# A minibinder on a Streptomyces ricin domain

The binder covers a mixed surface on a RICIN domain-containing protein from Streptomyces, where strands and loops expose aromatic and aliphatic side chains among several acidic ones. Every structure and every effect on binding described here is a computational prediction, not an experimental measurement.

Target sequence: MEHTPPLTRVLIKNNTNGTCVDIPGYSSGRPDTEVHHFTCNNTSGDNQLWNVEKRYNSAGPGGAPLYQIRNVMDSMCLDLPGNHGVGEATMVTEYPCNGTTGDNQLWWLDKQADGKYWIRNFASNNQCLDSYSNSETERQLLIWPCAPESQNNHEWIFTRS

Starting binder, 93 residues: GEEEQRKIVEELAKQLNPFEREAFEAIAEWVIPRFKDRKPFAIFLNEIIYRLAYKGGITEEELRRIYKSFLGGDEEDFQEFYSKVKDYIERAR

Predicted structure:
């Protein structure tokens, strides 16, 4: 069984569109606010840098570890609104990393045959972190059923900055 | 189809208090015939839910941006839509 080592100060880059998981300035430090995908940058500080932190060694599907994904800049975690599992197309937000919303903040990494990752929300029926754009300026992050399609809106690469 | 769209609306509406639900359903009734694909329809509805349920309501400017982003149209198209839903939205605040 392959281990995923701890990942610190990494960009979470979308394989299809090349953008990175990003905290827009107006969301920084504000619980329950939106997280986007945006042009990857190597000069704007820590708003696109994440620590993938193991919280449970083997509580996920097939014994997979479960992680919280913490932003380096504001120390908040990738989350979903509410305090329980949620349905498809729910917008990804950030929230203080804590036990009261931990169900919505637990993700597992499903490494695909090509080496890319599906980042799956444990409480929300293992749905994938997915990027969506309905225009050049819309940079939605959401959860969506995982599909092994050429679309690849939910394949991610972890890259050190 | 429309039957699948209405199931999505019904399921999502469970998150909402009665006033929020009325606003959400008024918006959904307008947009159901205007969406062709399931994914953007679900995303649009979740943009609305997020603001109604978790951000204290949706402003006209936010709704304008979301509507035009998904469905296009000019300001007159948006105002026709908004005229149908604005009273529900105000009641949900």
């Amino acid at each position: 069984m392959e281990h995923t080592p701890p990942l610190t100060r990494v960009l979470i880059k979308n394989n299809t569109n090349g953008t990175c998981v990003d905290i827009p300035g107006y969301s920084s430090g504000r619980p329950d606010t939106e997280v986007h995908h945006f042009t990857c940058n190597n000069t704007s500080g820590d708003n696109q840098l994440w620590n993938v932190e193991k919280r449970y060694n083997s509580a996920g599907p097939g014994g997979a570890p479960l992680y919280q994904i913490r932003n380096v800049m504001d120390s908040m975690c990738l989350d979903l609104p509410g305090n329980h599992g949620v349905g498809e197309a729910t917008m990804v937000t950030e929230y203080p990393c804590n036990g009261t919303t931990g169900d919505n903040q637990l993700w597992w990494l499903d490494k695909q045959a090509d080496g890319k990752y599906w980042i799956r929300n444990f409480a929300s029926n293992n749905q994938c972190l997915d990027s969506y754009s309905n225009s050049e300026t819309e940079r939605q992050l959401l959860i969506w059923p995982c599909a092994p399609e050429s679309q690849n809106n939910h394949e991610w690469i972890f890259t050190r900055s | 189809g429309e039957e699948e769209q209405r199931k999505i609306v019904e399921e999502l509406a469970k998150q909402l208090n009665p006033f929020e639900r009325e606003a959400f359903e008024a918006i959904a009734e307008w947009v159901i015939p205007r969406f062709k694909d399931r994914k953007p329809f679900a995303i649009f509805l979740n943009e609305i839910i997020y603001r109604l349920a978790y951000k204290g309501g949706i402003t006209e400017e936010e709704l304008r941006r979301i509507y035009k982003s998904f469905l296009g149209g000019d300001e007159e198209d948006f105002q026709e839509f908004y005229s149908k839903v604005k009273d529900y939205i105000e009641r949900a605040r």

The binder's third helix makes most of the contacts, with help from the fourth. Each design is compared with its parent, the best design up to that point.

## Along helix 3

The first design is K39L/A42P. Binder Lys39 forms a salt bridge with target Asp130 and lies against Tyr132 and Trp144, while binder Ala42 touches the same tryptophan. The design ranks lower and is dropped. It cannot be placed reliably on the target, so its contacts are unknown. Leucine cannot form the salt bridge and proline tends to disrupt helices, so either could be responsible.

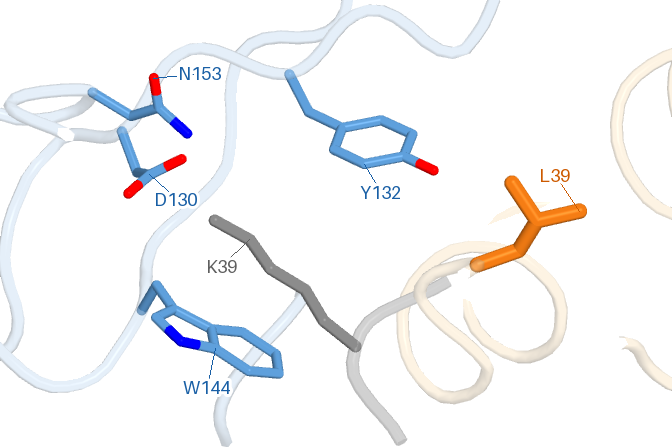
K39L, laid onto the parent's pose near target Asp130, Tyr132 and Trp144, with the old side chain gray, the new one orange and target residues blue. Only one of the repeated predictions is pictured each time, with dashes for its possible hydrogen bonds; a bond that most other predictions lack is treated as absent in the text.

Y50F removes the hydroxyl from a binder tyrosine that hydrogen-bonds to the target backbone at Asp32 and Glu34 and rests on Met91 and Thr93. The calculation favors it, and it becomes the parent. Phe50 sits against all of those target residues and Pro81 too. The site probably suits a plain ring better than a hydroxyl, which must shed water to enter.

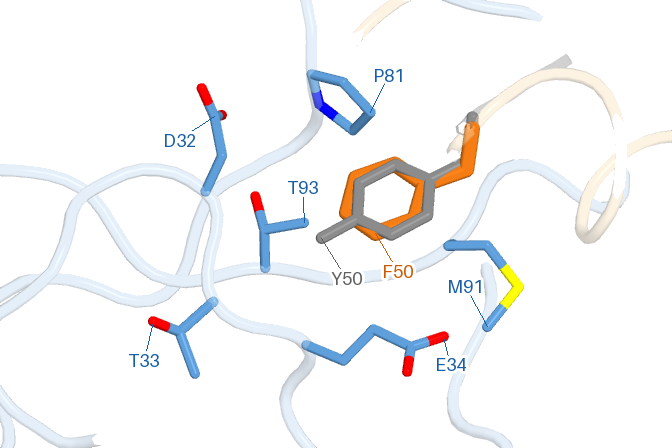
Y50F among target Asp32, Glu34, Pro81, Met91 and Thr93.

In N46Q/E47K, binder Asn46 starts against target Ala89. Binder Glu47 touches target Met91 and hydrogen-bonds to Gln140, but lies near the like charge of Glu34. The pair is predicted to improve binding and is carried forward. The longer Gln46 hydrogen-bonds to target Thr90 and the Glu88 backbone. Lys47 keeps the Met91 and Gln140 contacts and forms salt bridges with target Glu34 and Glu138. Elsewhere, binder Lys55 gains a hydrogen bond to the target's Asp32 backbone. Longer reach and relief of charge repulsion may both contribute.

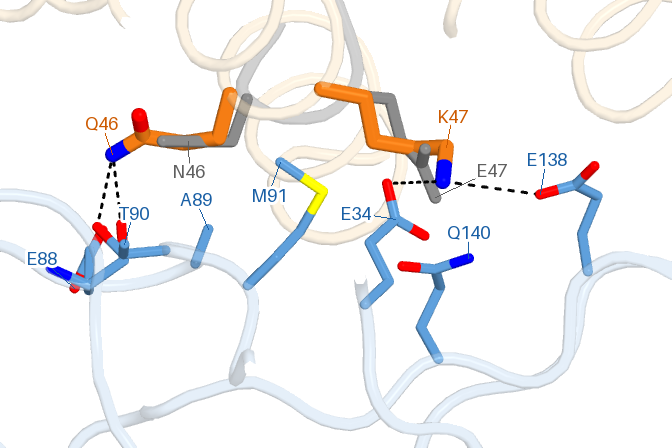
N46Q/E47K with target Glu34, Glu88, Thr90, Glu138 and Gln140.

K39V/I43W replaces the lysine paired with target Asp130 and an isoleucine that lies against target Tyr132 and Leu142. This design ranks far lower and is discarded. No dependable binding position emerges. The lost charge, crowding by tryptophan, or both could explain it.

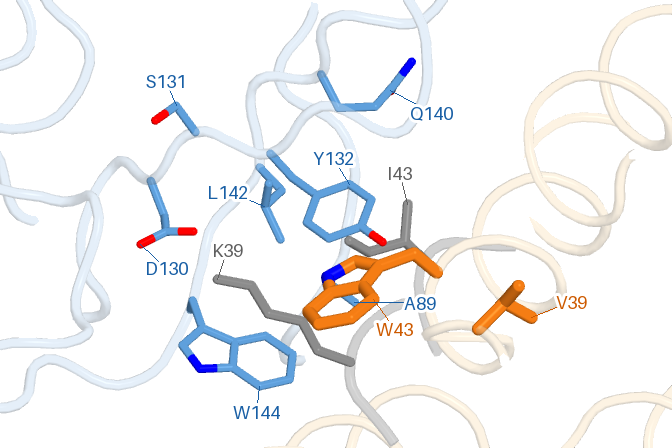
K39V/I43W, laid onto the parent's pose near target Asp130, Tyr132, Leu142 and Trp144.

K39R/A42L changes that same lysine along with binder Ala42, which in this parent only grazes target Ala89. It ranks higher and takes over as parent. Arg39 keeps the Asp130 salt bridge and the Trp144 contact, and adds a hydrogen bond to the target's Ser131 backbone. Leu42 settles against target Glu88 and Trp144. These gains seem to outweigh lost contacts with target Tyr132, though credit cannot be divided between the substitutions.

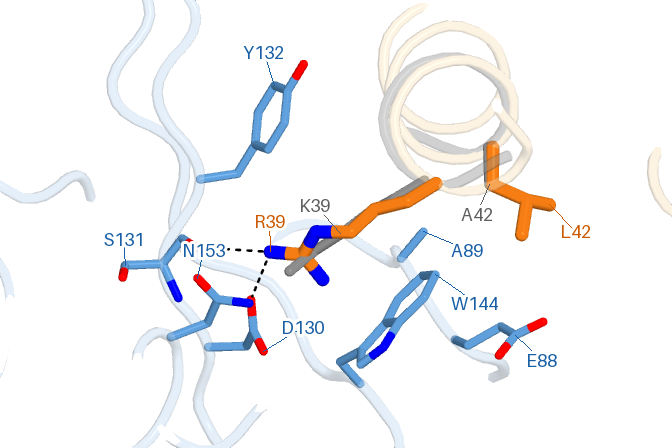
K39R/A42L beside target Glu88, Asp130, Ser131 and Trp144.

## The patch around target Leu142 and Trp144

I43V/A53K shortens the isoleucine touching target Tyr132 and Leu142 and replaces an alanine with no lasting target contact. Predicted binding is essentially unchanged, so the parent stays. Val43 reaches the same residues, and Lys53 finds no steady partner. A slightly smaller hydrophobic side chain appears adequate at binder position 43.

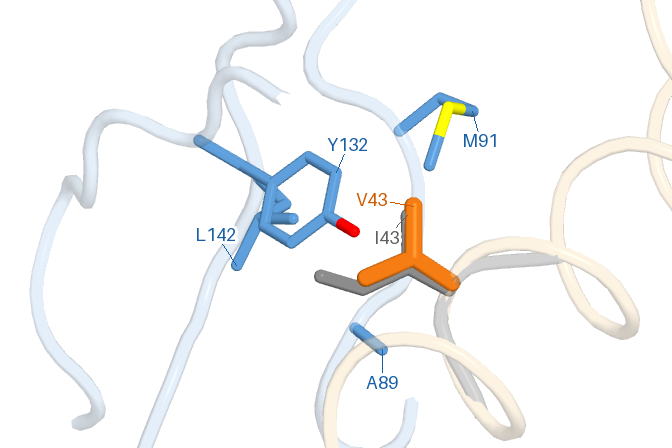
I43V near target Tyr132 and Leu142.

L42H puts histidine where leucine meets target Glu88 and Trp144. The calculation strongly disfavors it, and leucine is kept. His42 hydrogen-bonds to the Glu88 backbone and touches target Ala89, but leaves Trp144. The new bond is probably poor compensation for nonpolar contact with the tryptophan.

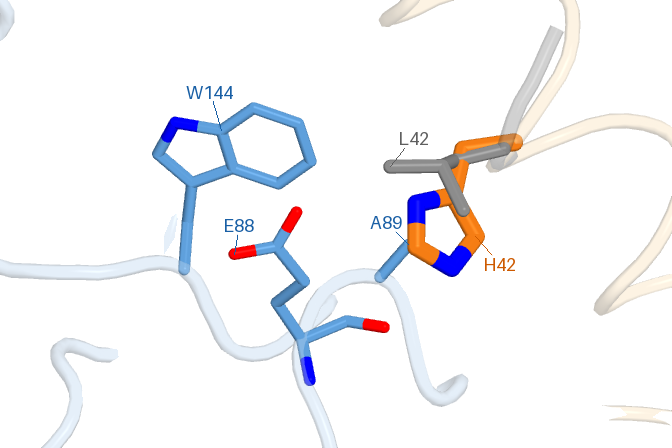
L42H with target Glu88, Ala89 and Trp144.

R39F/I43V removes the arginine engaging target Asp130, Ser131 and Trp144, and trims the isoleucine beside Tyr132 and Leu142. It is predicted to impair binding greatly and is set aside. The binder shifts, leaving Phe39 against target Tyr132 and Val43 just brushing Gln140. Since valine was tolerated earlier, the loss of arginine is the likelier cause.

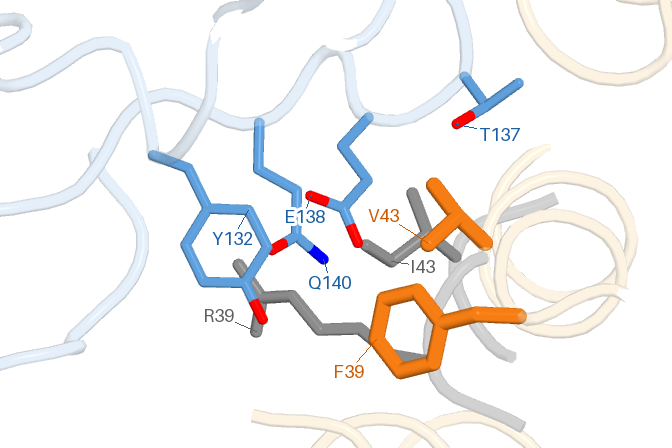
R39F/I43V near target Tyr132, Glu138 and Gln140, with the old binder laid onto the new pose.

## The middle of helix 3 and its flanks

Q46N/K47L alters the glutamine bonded to target Glu88 and Thr90 and the lysine bonded to target Glu34, Glu138 and Gln140. The design ranks lower and is not kept. Asn46 touches only target Ala89, while Leu47 lies against Met91 and Gln140. Both positions lose their polar bonds, and either loss could matter.

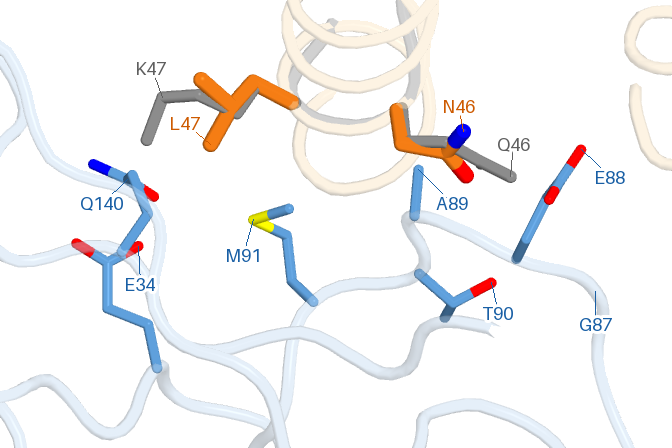
Q46N/K47L among target Glu34, Ala89, Thr90, Met91 and Gln140.

With I43T/K55E, the outgoing residues are the isoleucine against target Tyr132 and Leu142 and the loop lysine bonded to the Asp32 backbone. The result ranks far below the parent, which remains. Thr43 keeps the same neighbors, and Glu55 forms a salt bridge with target Arg30. The contacts alone do not explain so large a drop. A hydroxyl in a nonpolar patch, or a new negative charge near target Asp32, may be costly.

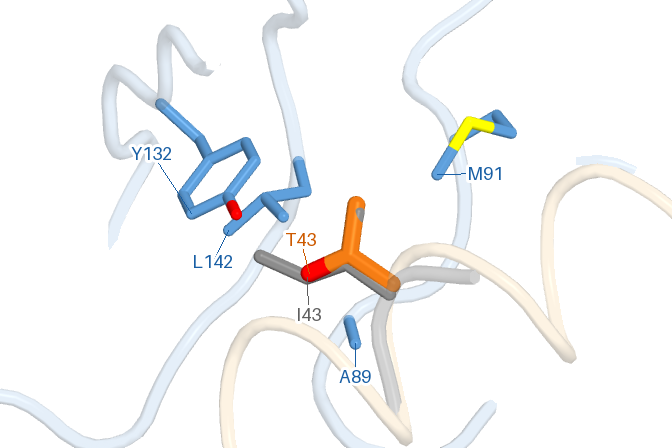
I43T beside target Tyr132 and Leu142.

A53K, now alone, replaces an alanine that has no consistent contact with the target. The ranking barely moves, and the substitution is not adopted. Lysine also makes no lasting contact, suggesting that this position lies outside the working interface.

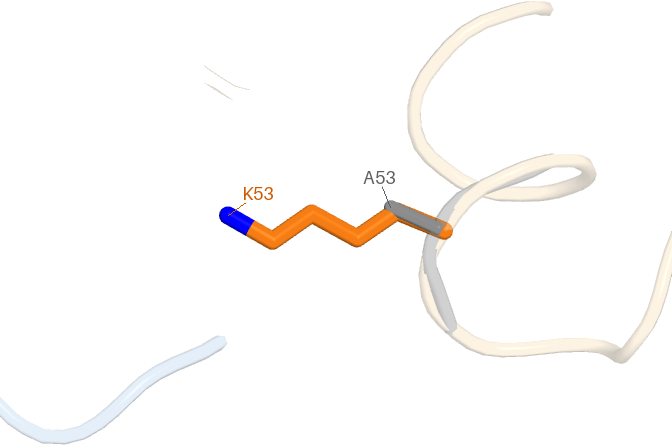
A53K, with no target residue close enough to draw.

L42F offers a larger hydrophobic group in place of the leucine against target Glu88 and Trp144. It is disfavored by the calculation, so Leu42 stays. Phenylalanine keeps both contacts and adds target Ala89, while binder Arg65 loses its snug contact with target Glu138. Retaining Trp144 may explain why it fares less badly than histidine, but the rigid ring presumably fits less well than leucine.

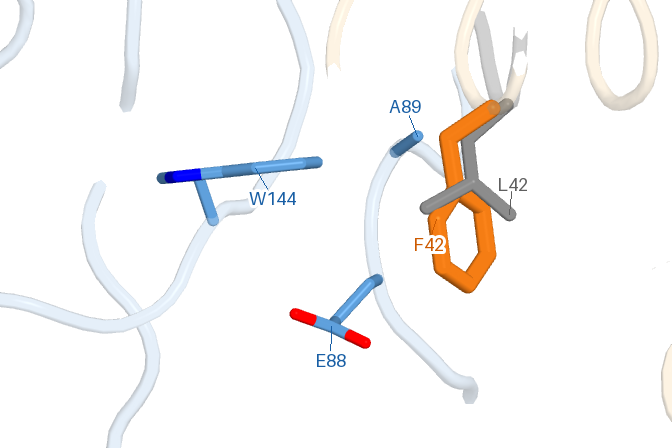
L42F against target Glu88, Ala89 and Trp144.

## Helix 4 and the neighboring helix 3 contacts

I43Y/F70Y changes two binder residues that touch target Tyr132, with Ile43 also meeting Leu142 and Phe70 meeting Asn134. A large loss of binding is predicted, and the parent is retained. Tyr43 keeps its neighbors, but Tyr70 trades its own for target Glu138. Contacts also lapse at binder Phe50, Lys55 and Arg65, suggesting that the added bulk unsettles the wider interface.

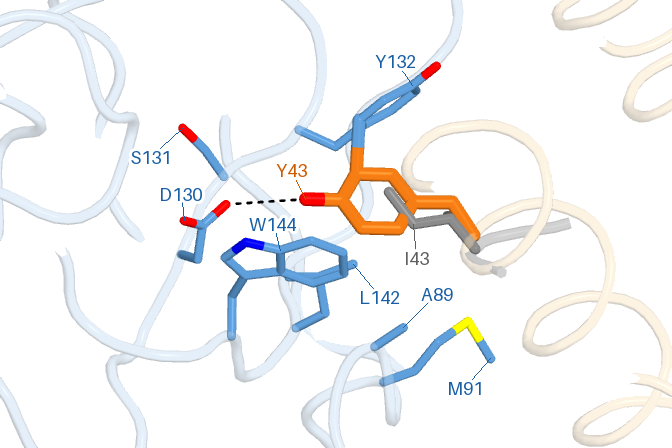
I43Y among target Met91, Tyr132, Leu142 and Trp144.

I66T/S69G concerns binder Ile66, which scarcely reaches target Glu138, and binder Ser69, which touches Glu138 and hydrogen-bonds through its backbone to target Asn134. The design ranks about level with the parent and does not replace it. Thr66 remains marginal, and Gly69 preserves the backbone bond. Neither original side chain seems to contribute much.

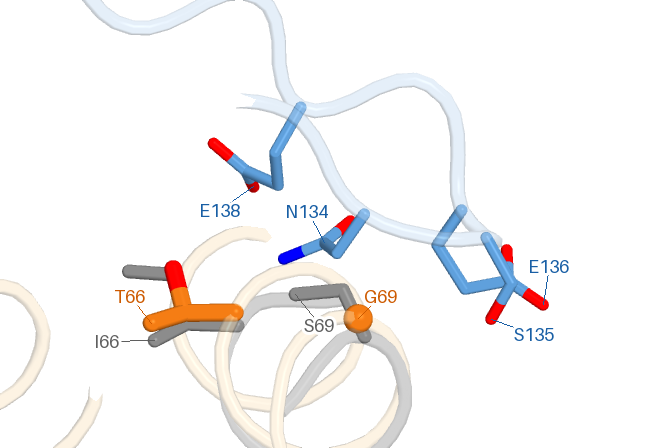
I66T/S69G near target Asn134 and Glu138.

I43V/F50Y shortens the isoleucine at target Tyr132 and Leu142 and restores a hydroxyl to the ring lying against target Glu34, Pro81, Met91 and Thr93. It ranks lower and goes no further. Both residues keep those neighbors. Tyr50 hydrogen-bonds to the target's Asp32 backbone, while binder Lys55 loses its bond there. With valine tolerated before, the hydroxyl is the probable liability, in agreement with Y50F.

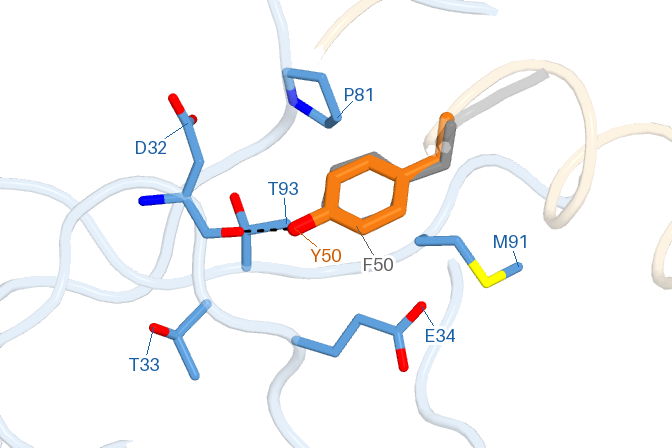
F50Y with target Asp32, Glu34, Pro81, Met91 and Thr93.

L42K/F70S puts polar side chains in place of the leucine at target Glu88 and Trp144 and the phenylalanine at target Tyr132 and Asn134. The calculation disfavors this heavily, leaving the parent in place. Lys42 forms a salt bridge with Glu88 and Ser70 hydrogen-bonds to Asn134, but they no longer touch Trp144 and Tyr132. Binder Lys47 also loses its salt bridge with target Glu34. The new polar bonds apparently cannot replace the lost nonpolar contact.

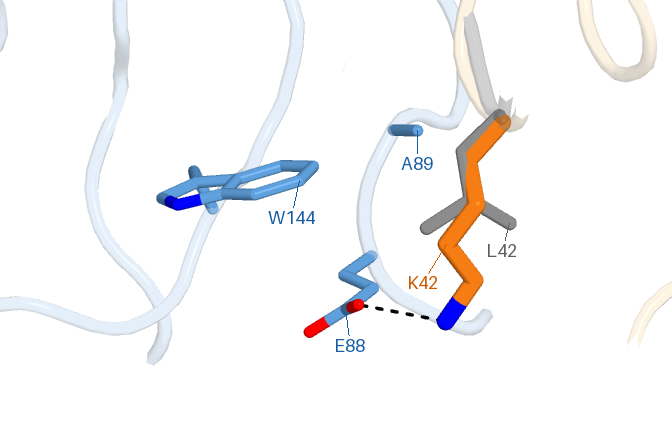
L42K near target Glu88, Ala89 and Trp144.

K47N removes the charge from a lysine that forms salt bridges with target Glu34 and Glu138, touches Met91 and hydrogen-bonds to Gln140. There is little predicted change, and lysine is retained. Asn47 loses the salt bridges but keeps the Met91 contact and the Gln140 bond. The earlier gain from N46Q/E47K may therefore owe more to glutamine, or to removing a negative charge, than to adding a positive one.

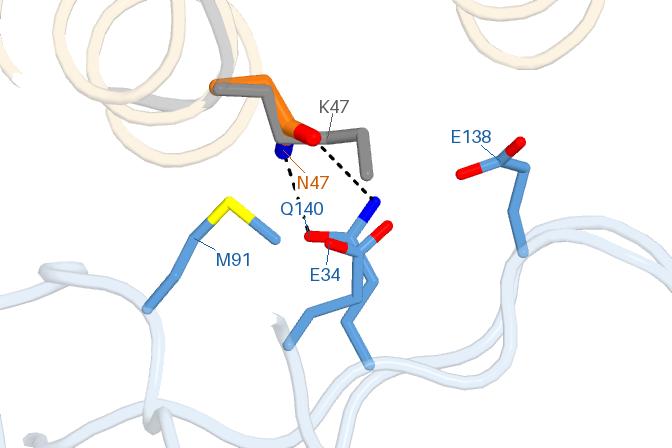
K47N among target Glu34, Met91, Glu138 and Gln140.

## The whole interface

The best design carries K39R/A42L/N46Q/E47K/Y50F. It ranks far above the start, and its interface is predicted with confidence.

Final binder: GEEEQRKIVEELAKQLNPFEREAFEAIAEWVIPRFKDRRPFLIFLQKIIFRLAYKGGITEEELRRIYKSFLGGDEEDFQEFYSKVKDYIERAR

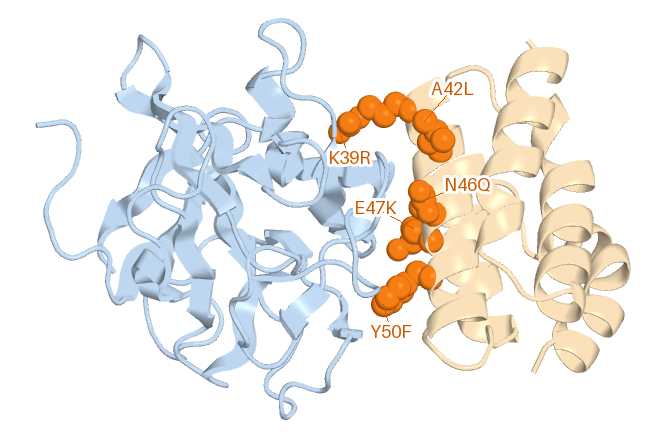
The final complex, with the target pale blue, the binder pale orange and side chains that differ from the start as orange spheres.

The predictions favor a binder helix that combines well-fitted nonpolar side chains with selected polar bonds. Binder position 39 appears to need a long positive side chain for target Asp130. Position 42 does best with leucine against target Trp144, position 43 with isoleucine or valine against Tyr132 and Leu142, and position 50 with phenylalanine over Pro81, Met91 and Thr93.

Between these, the favored pairing is glutamine at binder position 46, reaching target Glu88 and Thr90, with lysine or asparagine at 47, bonding to Gln140. Binder Phe70 and Lys55 seem worth keeping, although neither was changed alone. Positions 53, 66 and 69 tolerate the substitutions tried.

The calculations argue against histidine or phenylalanine at binder position 42 and a hydroxyl on the ring at 50. Less certainly, because the substitutions came in pairs, they also disfavor nonpolar residues at 39, proline or lysine at 42, bulky or polar residues at 43, and an acid at 47 or 55.